The target is lactoylglutathione lyase from Alteromonadales, or possibly one domain of it. The site lies mostly on strands and loops, with a short stretch of helix, and mixes aromatic and other hydrophobic side chains with polar and charged ones.

Target sequence: MKIDDIRVFVPCKNYQQSCAFYQALGFNVEQASADLSIATSGECSLFLQRYYNQEFAENLMLQVCVLNINEAFDIISKLTNFDIRFEGIKQEPWGKVIYLWGPSGELLHITEFN

The starting design, a 75-residue minibinder: SNKNMSVADIVFMMIIHIFKNAPDGKLTEAQYNQLRDLTRQLMENASDAEVASYVGYLEPDDAVIVEDIVRELRQ

Predicted starting complex, target first:
């Protein structure tokens, strides 16, 4: 089979807060149903669920590949009123990374590849 | 854009993730066992010089833990 896309479902501790967070990161966030939103950036998308399981959310990690880590840092460092934290920019063997814990505990590896 | 990662890069990213999930820098027994297994996998997919280079990317306290595991596994 030839895969055309893969999209992850992100559990949300506070659904409205998560939608606002992904919108602040620069995603276009559209509600698809009462319990689901679609976050889109270019050709990339993920789902935001009105569903929460702490163990699942806190063990979820995503590599979010960006073209410009400094632009990402400027956005992330200005975020306020979310339950988030971040570390970086850190140089890794494959690129520059910001480690961003989202409002539900999901770990985003914001990565500009070498 | 080139998003290629070697097997060693991916194993090392998993090692980083263990430390990022260890609040206050303390590993549970399950996390330590996973870290030991990932360190063995890193050593299987990289030369000794490359392993030392990867360890150099870790925070100092984390690097000490991985260095001890490498030393133990080489015995």
């Amino acid at each position: 089979m030839k895969i055309d896309d893969i999209r992850v479902f992100v559990p949300c501790k506070n659904y409205q807060q998560s939608c606002a967070f992904y919108q602040a990161l620069g995603f276009n966030v559209e509600q698809a149903s009462a319990d689901l939103s679609i976050a889109t950036s270019g050709e990339c998308s993920l789902f935001l669920q009105r569903y929460y399981n702490q163990e699942f959310a806190e063990n979820l990690m995503l590599q979010v590949c960006v073209l410009n880590i400094n632009e990402a840092f400027d956005i992330i460092s200005k975020l306020t009123n979310f339950d988030i934290r971040f570390e970086g920019i850190k140089q890794e063997p494959w690129g520059k990374v910001i480690y961003l814990w989202g409002p539900s505990g999901e770990l985003l590896h914001i990565t500009e590849f070498n | 854009s080139n998003k290629n990662m070697s097997v060693a890069d991916i194993v090392f990213m998993m090692i980083i993730h263990i430390f990022k999930n260890a609040p206050d820098g303390k590993l549970t027994e399950a996390q330590y066992n996973q870290l030991r297994d990932l360190t063995r996998q890193l050593m299987e997919n990289a030369s000794d010089a490359e392993v030392a280079s990867y360890v150099g990317y870790l925070e100092p306290d984390d690097a000490v833990i991985v260095e001890d595991i490498v030393r133990e596994l080489r015995q």

Every structure and binding effect described here is computed, and none is measured. Each step alters the binder and is compared with the running best, which at first is the starting design.

What happens if we swap I to F at position 16, in the binder's first helix?

Prediction: Computed binding goes down sharply. I16 rests against the target's W94 and Y99, whereas with F16 the binder cannot be placed reliably at all. The space beside those rings probably suits a compact hydrophobic side chain better than another bulky ring. I16 stays.

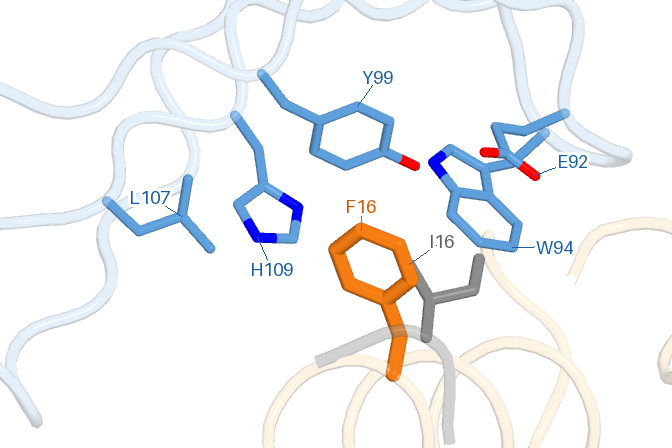
I to F at position 16 near the target's W94, Y99 and L107, with the old side chain gray, the new one orange and target residues blue. Dashes in these pictures mark polar contacts in a single prediction; the text follows the consensus of the predictions, so the two can differ.

How about E to D at position 59, in a binder loop?

Prediction: The design comes out level, so E59 stays. E59 only grazes the target's K90, while the shorter D59 forms a salt bridge with it. The pairing brings no evident gain, perhaps because water competes for both charges.

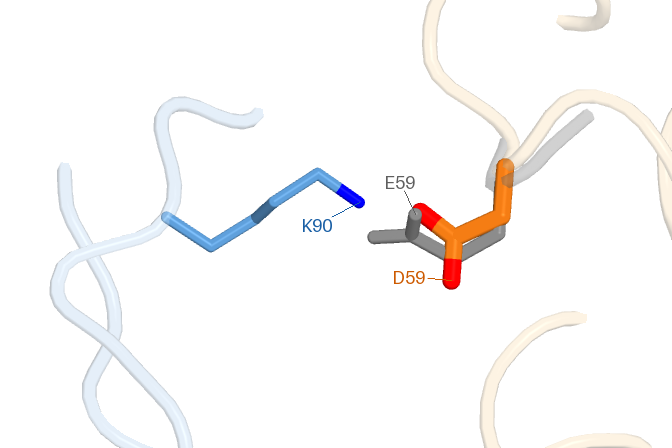
E to D at position 59, beside the target's K90.

What does V to I at position 7, early in the first helix, do?

Prediction: Computed binding holds steady. Neither side chain keeps a lasting contact with the target, so the extra carbon seems to have little to act on. The running best keeps V7.

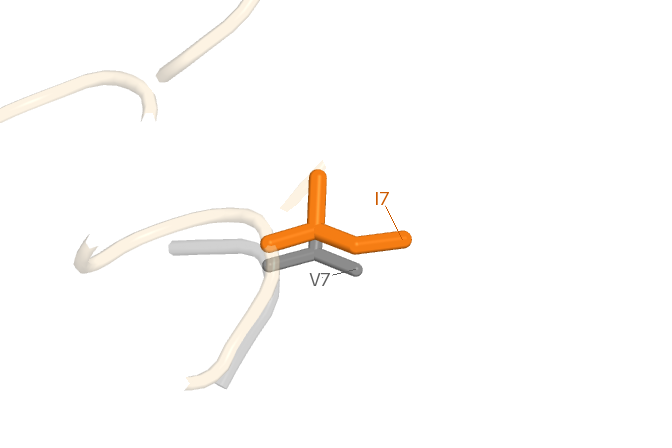
V to I at position 7, with no target residue close enough to draw.

Suppose we swap K to V at position 20, further along that helix?

Prediction: This design underperforms in silico and is set aside. The binder's K20 lies along the target's Y99, W101 and L107 and ends in a salt bridge with E87. With V20, no dependable binding arrangement emerges. Valine is hydrophobic, but probably too short to span this surface, and it has no charge to offer.

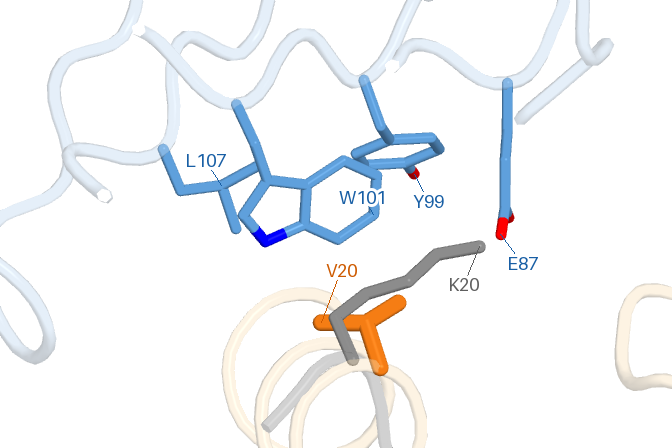
K to V at position 20, among the target's E87, Y99, W101 and L107.

What follows from M to W at position 5 together with Y to H at position 54?

Prediction: The pair comes out far behind, and neither swap is kept. M5, in the binder's opening loop, contacts the target's W94 and F113, while Y54, in the third helix, leans on the target's P93. After the swaps, the binder's placement is uncertain. Tryptophan may crowd its site, or histidine may cover the proline poorly, but this step cannot separate the two.

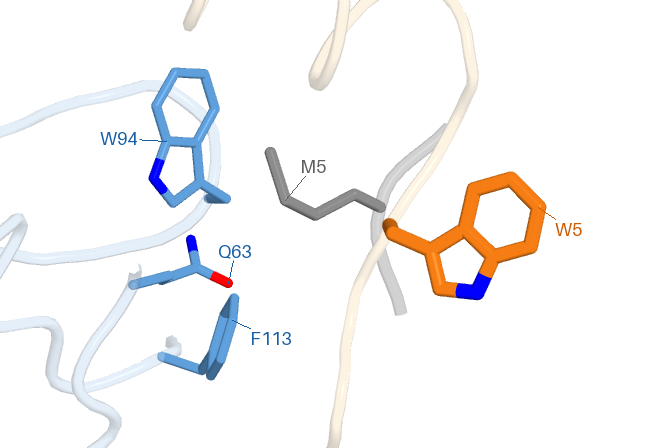
M to W at position 5, near the target's Q63, W94 and F113.

And M to K at position 14, in the first helix?

Prediction: The design is predicted to bind better and becomes the running best. Neither M14 nor K14 holds a consistent target contact here, but the binder's M13 now meets the target's Q63, and its H17 meets L107. The benefit looks indirect: lysine may suit a water-facing position and let the helix settle a little differently.

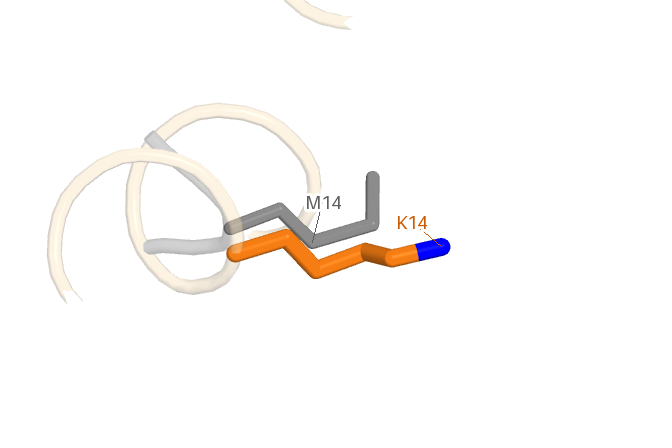
M to K at position 14, with no target residue near enough to show.

Where does Y to F at position 57, in the third helix, leave us?

Prediction: It performs about the same in silico, and Y57 remains. Both residues make a backbone hydrogen bond to the target's K90 and lie against E92 and P93, though F57 gives up the contact with Q91. The tyrosine hydroxyl therefore appears to add little.

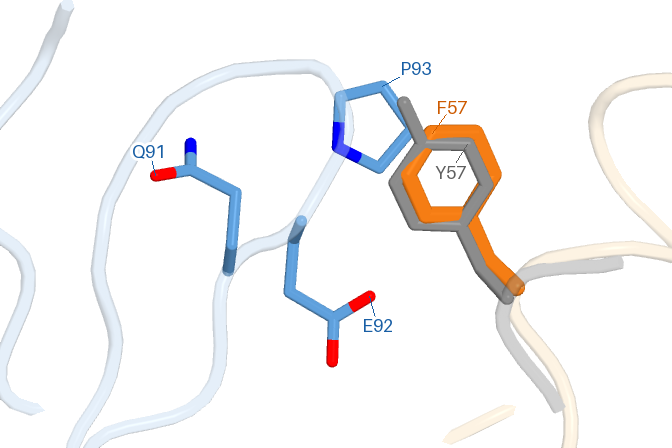
Y to F at position 57, alongside the target's Q91, E92 and P93.

What about A to P at position 8, near the start of the first helix?

Prediction: This swap comes out ahead and joins K14 in the running best. Neither residue stays in touch with the target, so contacts do not explain the gain. Proline is often comfortable in a helix's first turn, and it may stiffen this end of the binder.

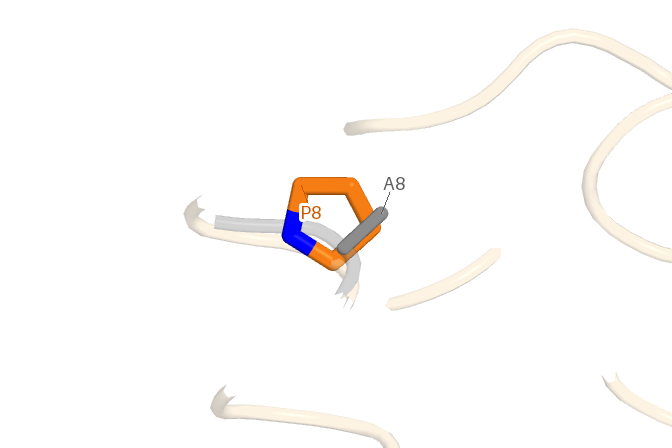
A to P at position 8, with no target residue within drawing range.

What happens next door, with D to S at position 9?

Prediction: Computed binding goes down, so D9 is retained. Both side chains touch the target's W94, but with serine the hydrogen bond between the binder's H17 and the target's H109 disappears. A negative charge near a helix's beginning tends to stabilize it, so removing one might be felt further along.

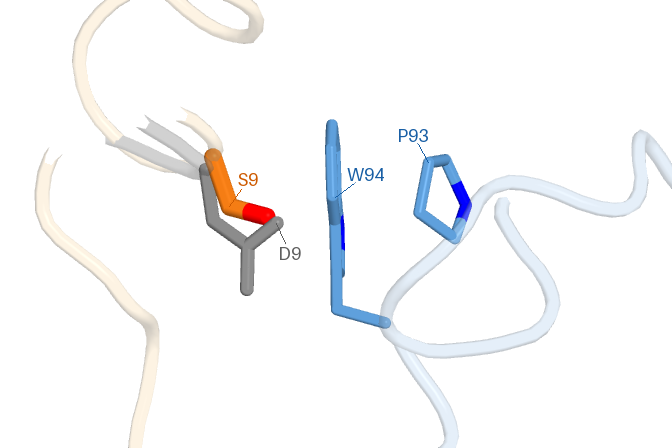
D to S at position 9, next to the target's P93 and W94.

How does the binder fare with N to R at position 4 and Y to P at position 57?

Prediction: It is predicted to bind worse, and both swaps are dropped. Loop position 4 only brushes the target's F113, before and after. P57 loses the backbone hydrogen bond to the target's K90 and the contacts with Q91, E92 and P93. The binder's H17 picks up the target's N59 but loses its hydrogen bond to H109. Proline, which removes the aromatic ring and can distort a helix, is the likelier cause, though it is not tested alone.

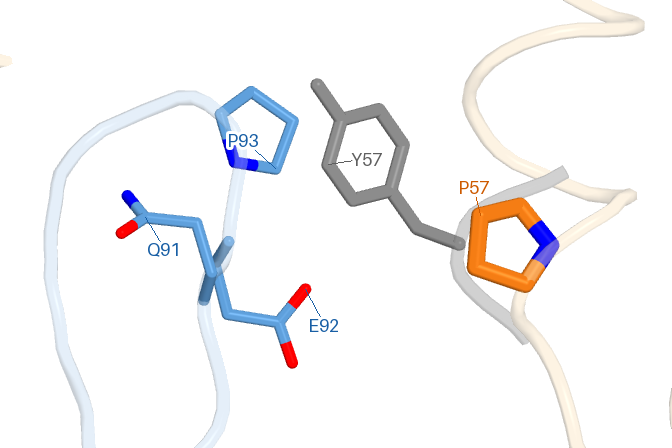
Y to P at position 57, by the target's Q91, E92 and P93.

What if we swap M to L at position 5?

Prediction: The design underperforms by a wide margin in silico, so M5 stays. L5 still touches the target's W94 and F113, and the binder's E59 gains a salt bridge with K90, but its K3 loses contact with the target's C65. These shifts hardly account for so large a drop. Methionine's slender, flexible chain may fit beside the two rings in a way that branched leucine cannot.

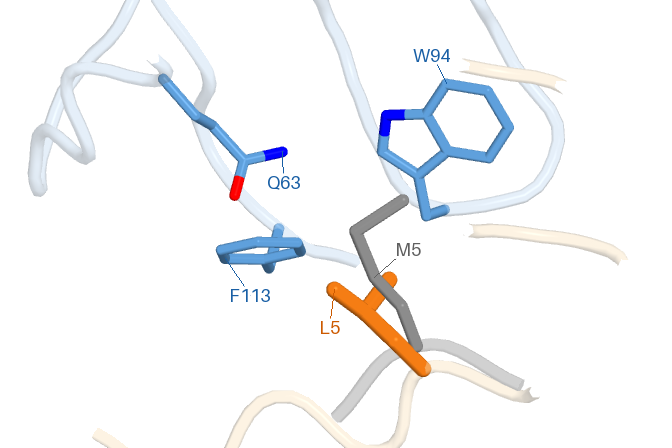
M to L at position 5, with the target's Q63, W94 and F113.

What comes of Y to N at position 54?

Prediction: Computed binding falls steeply, and Y54 is kept. The tyrosine rests on the target's P93, which asparagine scarcely reaches. Aromatic rings pair well with proline, and a small polar amide probably leaves it uncovered. The earlier swap to histidine is consistent with this, though it came with a second change.

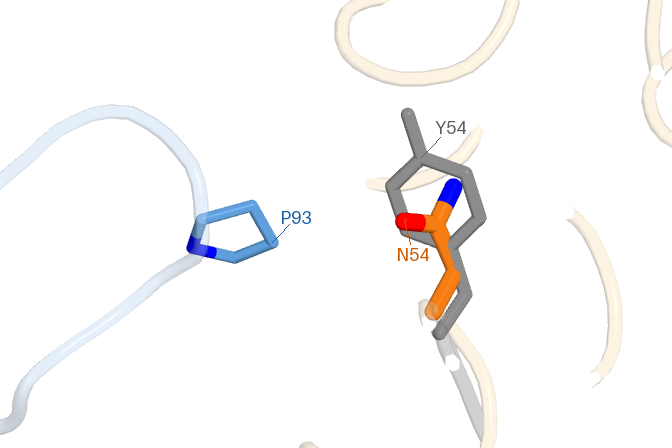
Y to N at position 54, facing the target's P93.

And K to R at position 3, in the opening loop?

Prediction: The design comes out neither ahead nor behind, and K3 stays. Lysine touches the target's C65 and F113, while arginine keeps only F113. Either long, positive side chain seems to serve. This also suggests that losing C65 is not the main trouble with L5.

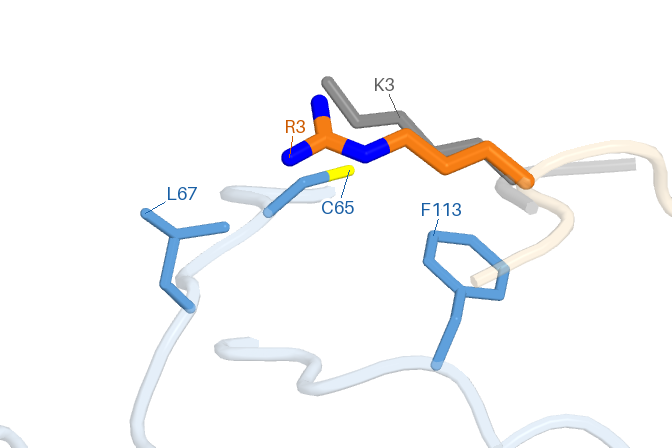
K to R at position 3, near the target's C65, L67 and F113.

What do we get from K to R at both positions 14 and 20?

Prediction: Computed binding is essentially unchanged, so both lysines remain. The binder's K14 by now skims the target's M61, which R14 does not. R20 still lies along the target's Y99, W101 and L107, but without the salt bridge to E87. Elsewhere, the binder's F12 gains P93, while its I16 loses W94 and Y99 and its H17 loses L107. Set beside the valine result, this hints that length at position 20 matters more than that particular salt bridge, although the paired swap clouds the comparison.

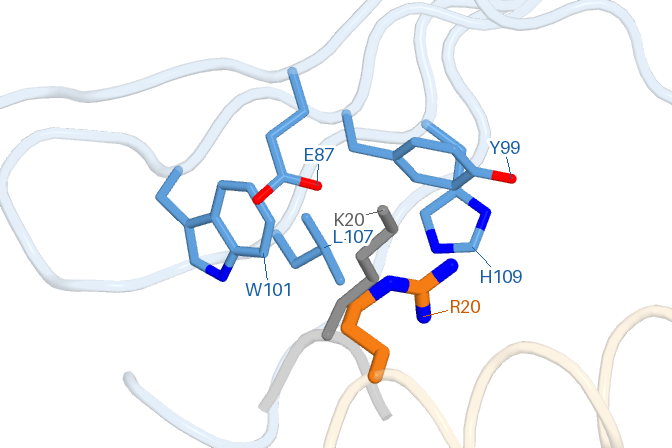
K to R at position 20, among the target's E87, Y99, W101 and L107.

What about V to L at position 11 with F to L at position 12, both in the first helix?

Prediction: The pair outperforms the running best in silico and takes its place. Position 11 has no lasting target contact either way. F12 at this stage touches only the target's W94, whereas L12 meets both P93 and W94. The binder's E59 also gains a salt bridge with K90, while its I16 loses W94. L12 may fit this loop more snugly, and leucine favors a helix more than valine does, but neither swap can be credited alone.

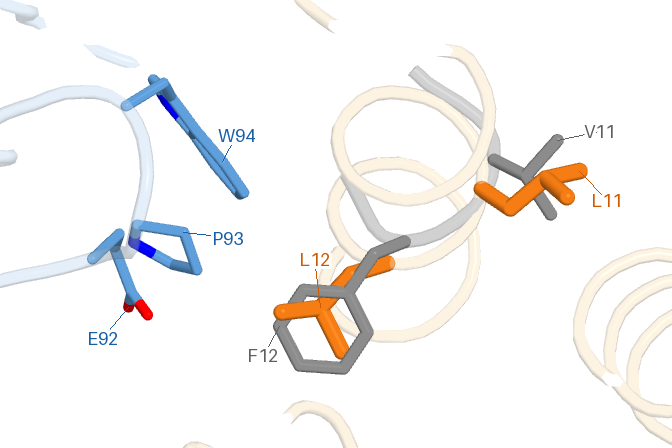
V to L at position 11 and F to L at position 12, near the target's E92, P93 and W94.

What happens with D to M at position 9?

Prediction: The design comes out behind, and D9 stays. M9 keeps the contact with the target's W94 and adds P93, so touching more of the target is evidently not enough. Serine and methionine differ greatly, yet both lack aspartate's charge, which may be what counts here.

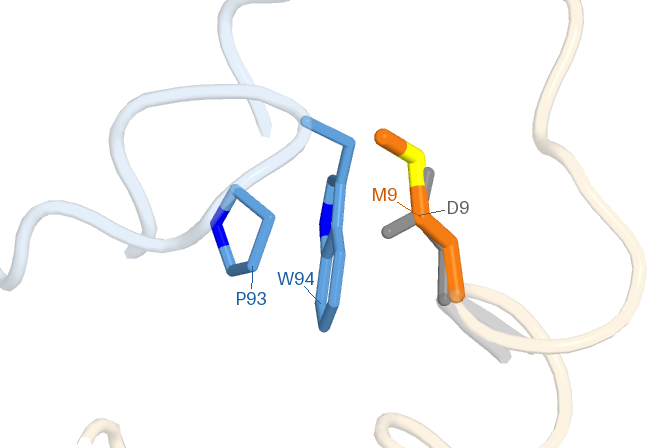
D to M at position 9, beside the target's P93 and W94.

The overall best design carries P8, L11, L12 and K14. It is predicted to bind far better than the starting design, and its interface is modelled with confidence.

Final sequence: SNKNMSVPDILLMKIIHIFKNAPDGKLTEAQYNQLRDLTRQLMENASDAEVASYVGYLEPDDAVIVEDIVRELRQ

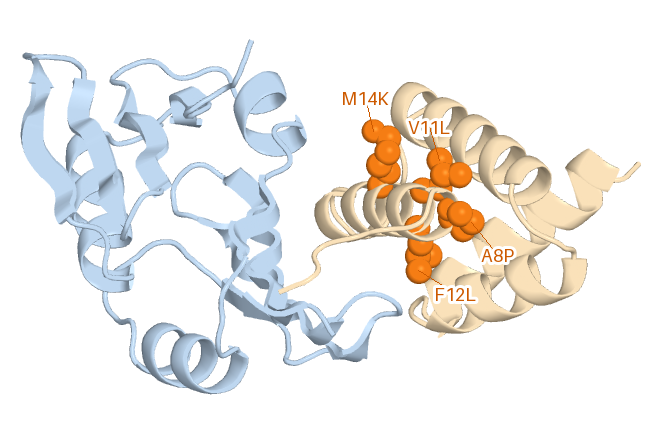
The whole final complex, with the target pale blue, the binder pale orange and side chains that differ from the start as orange spheres.

So what does this target want from a binder? The predictions favor close-fitting cover of its P93 and W94 loop and the neighboring Y99 and F113. On the binder, that means flexible methionine at 5, compact isoleucine at 16, tyrosine at 54 and an aromatic ring at 57, with leucine at 12 favored alongside leucine at 11. They also favor aspartate at 9 and a long, positive side chain at 20, lying across the target's Y99, W101 and L107.

The binder's M13, H17 and N21 complete the modelled interface, with M13 against the target's M61, Q63, W94 and H109, and hydrogen bonds from H17 to H109 and N21 to W101, though none of these positions is varied. At the margins, proline at 8 and lysine at 14 help computed binding, while positions 3, 7 and 59 tolerate the conservative swaps tried.

The predictions argue against a bulky ring at 16, leucine at 5, a short side chain at 20, a small polar one at 54, serine or methionine at 9, and probably proline at 57. Throughout, they appear to reward fit more than simply adding contacts.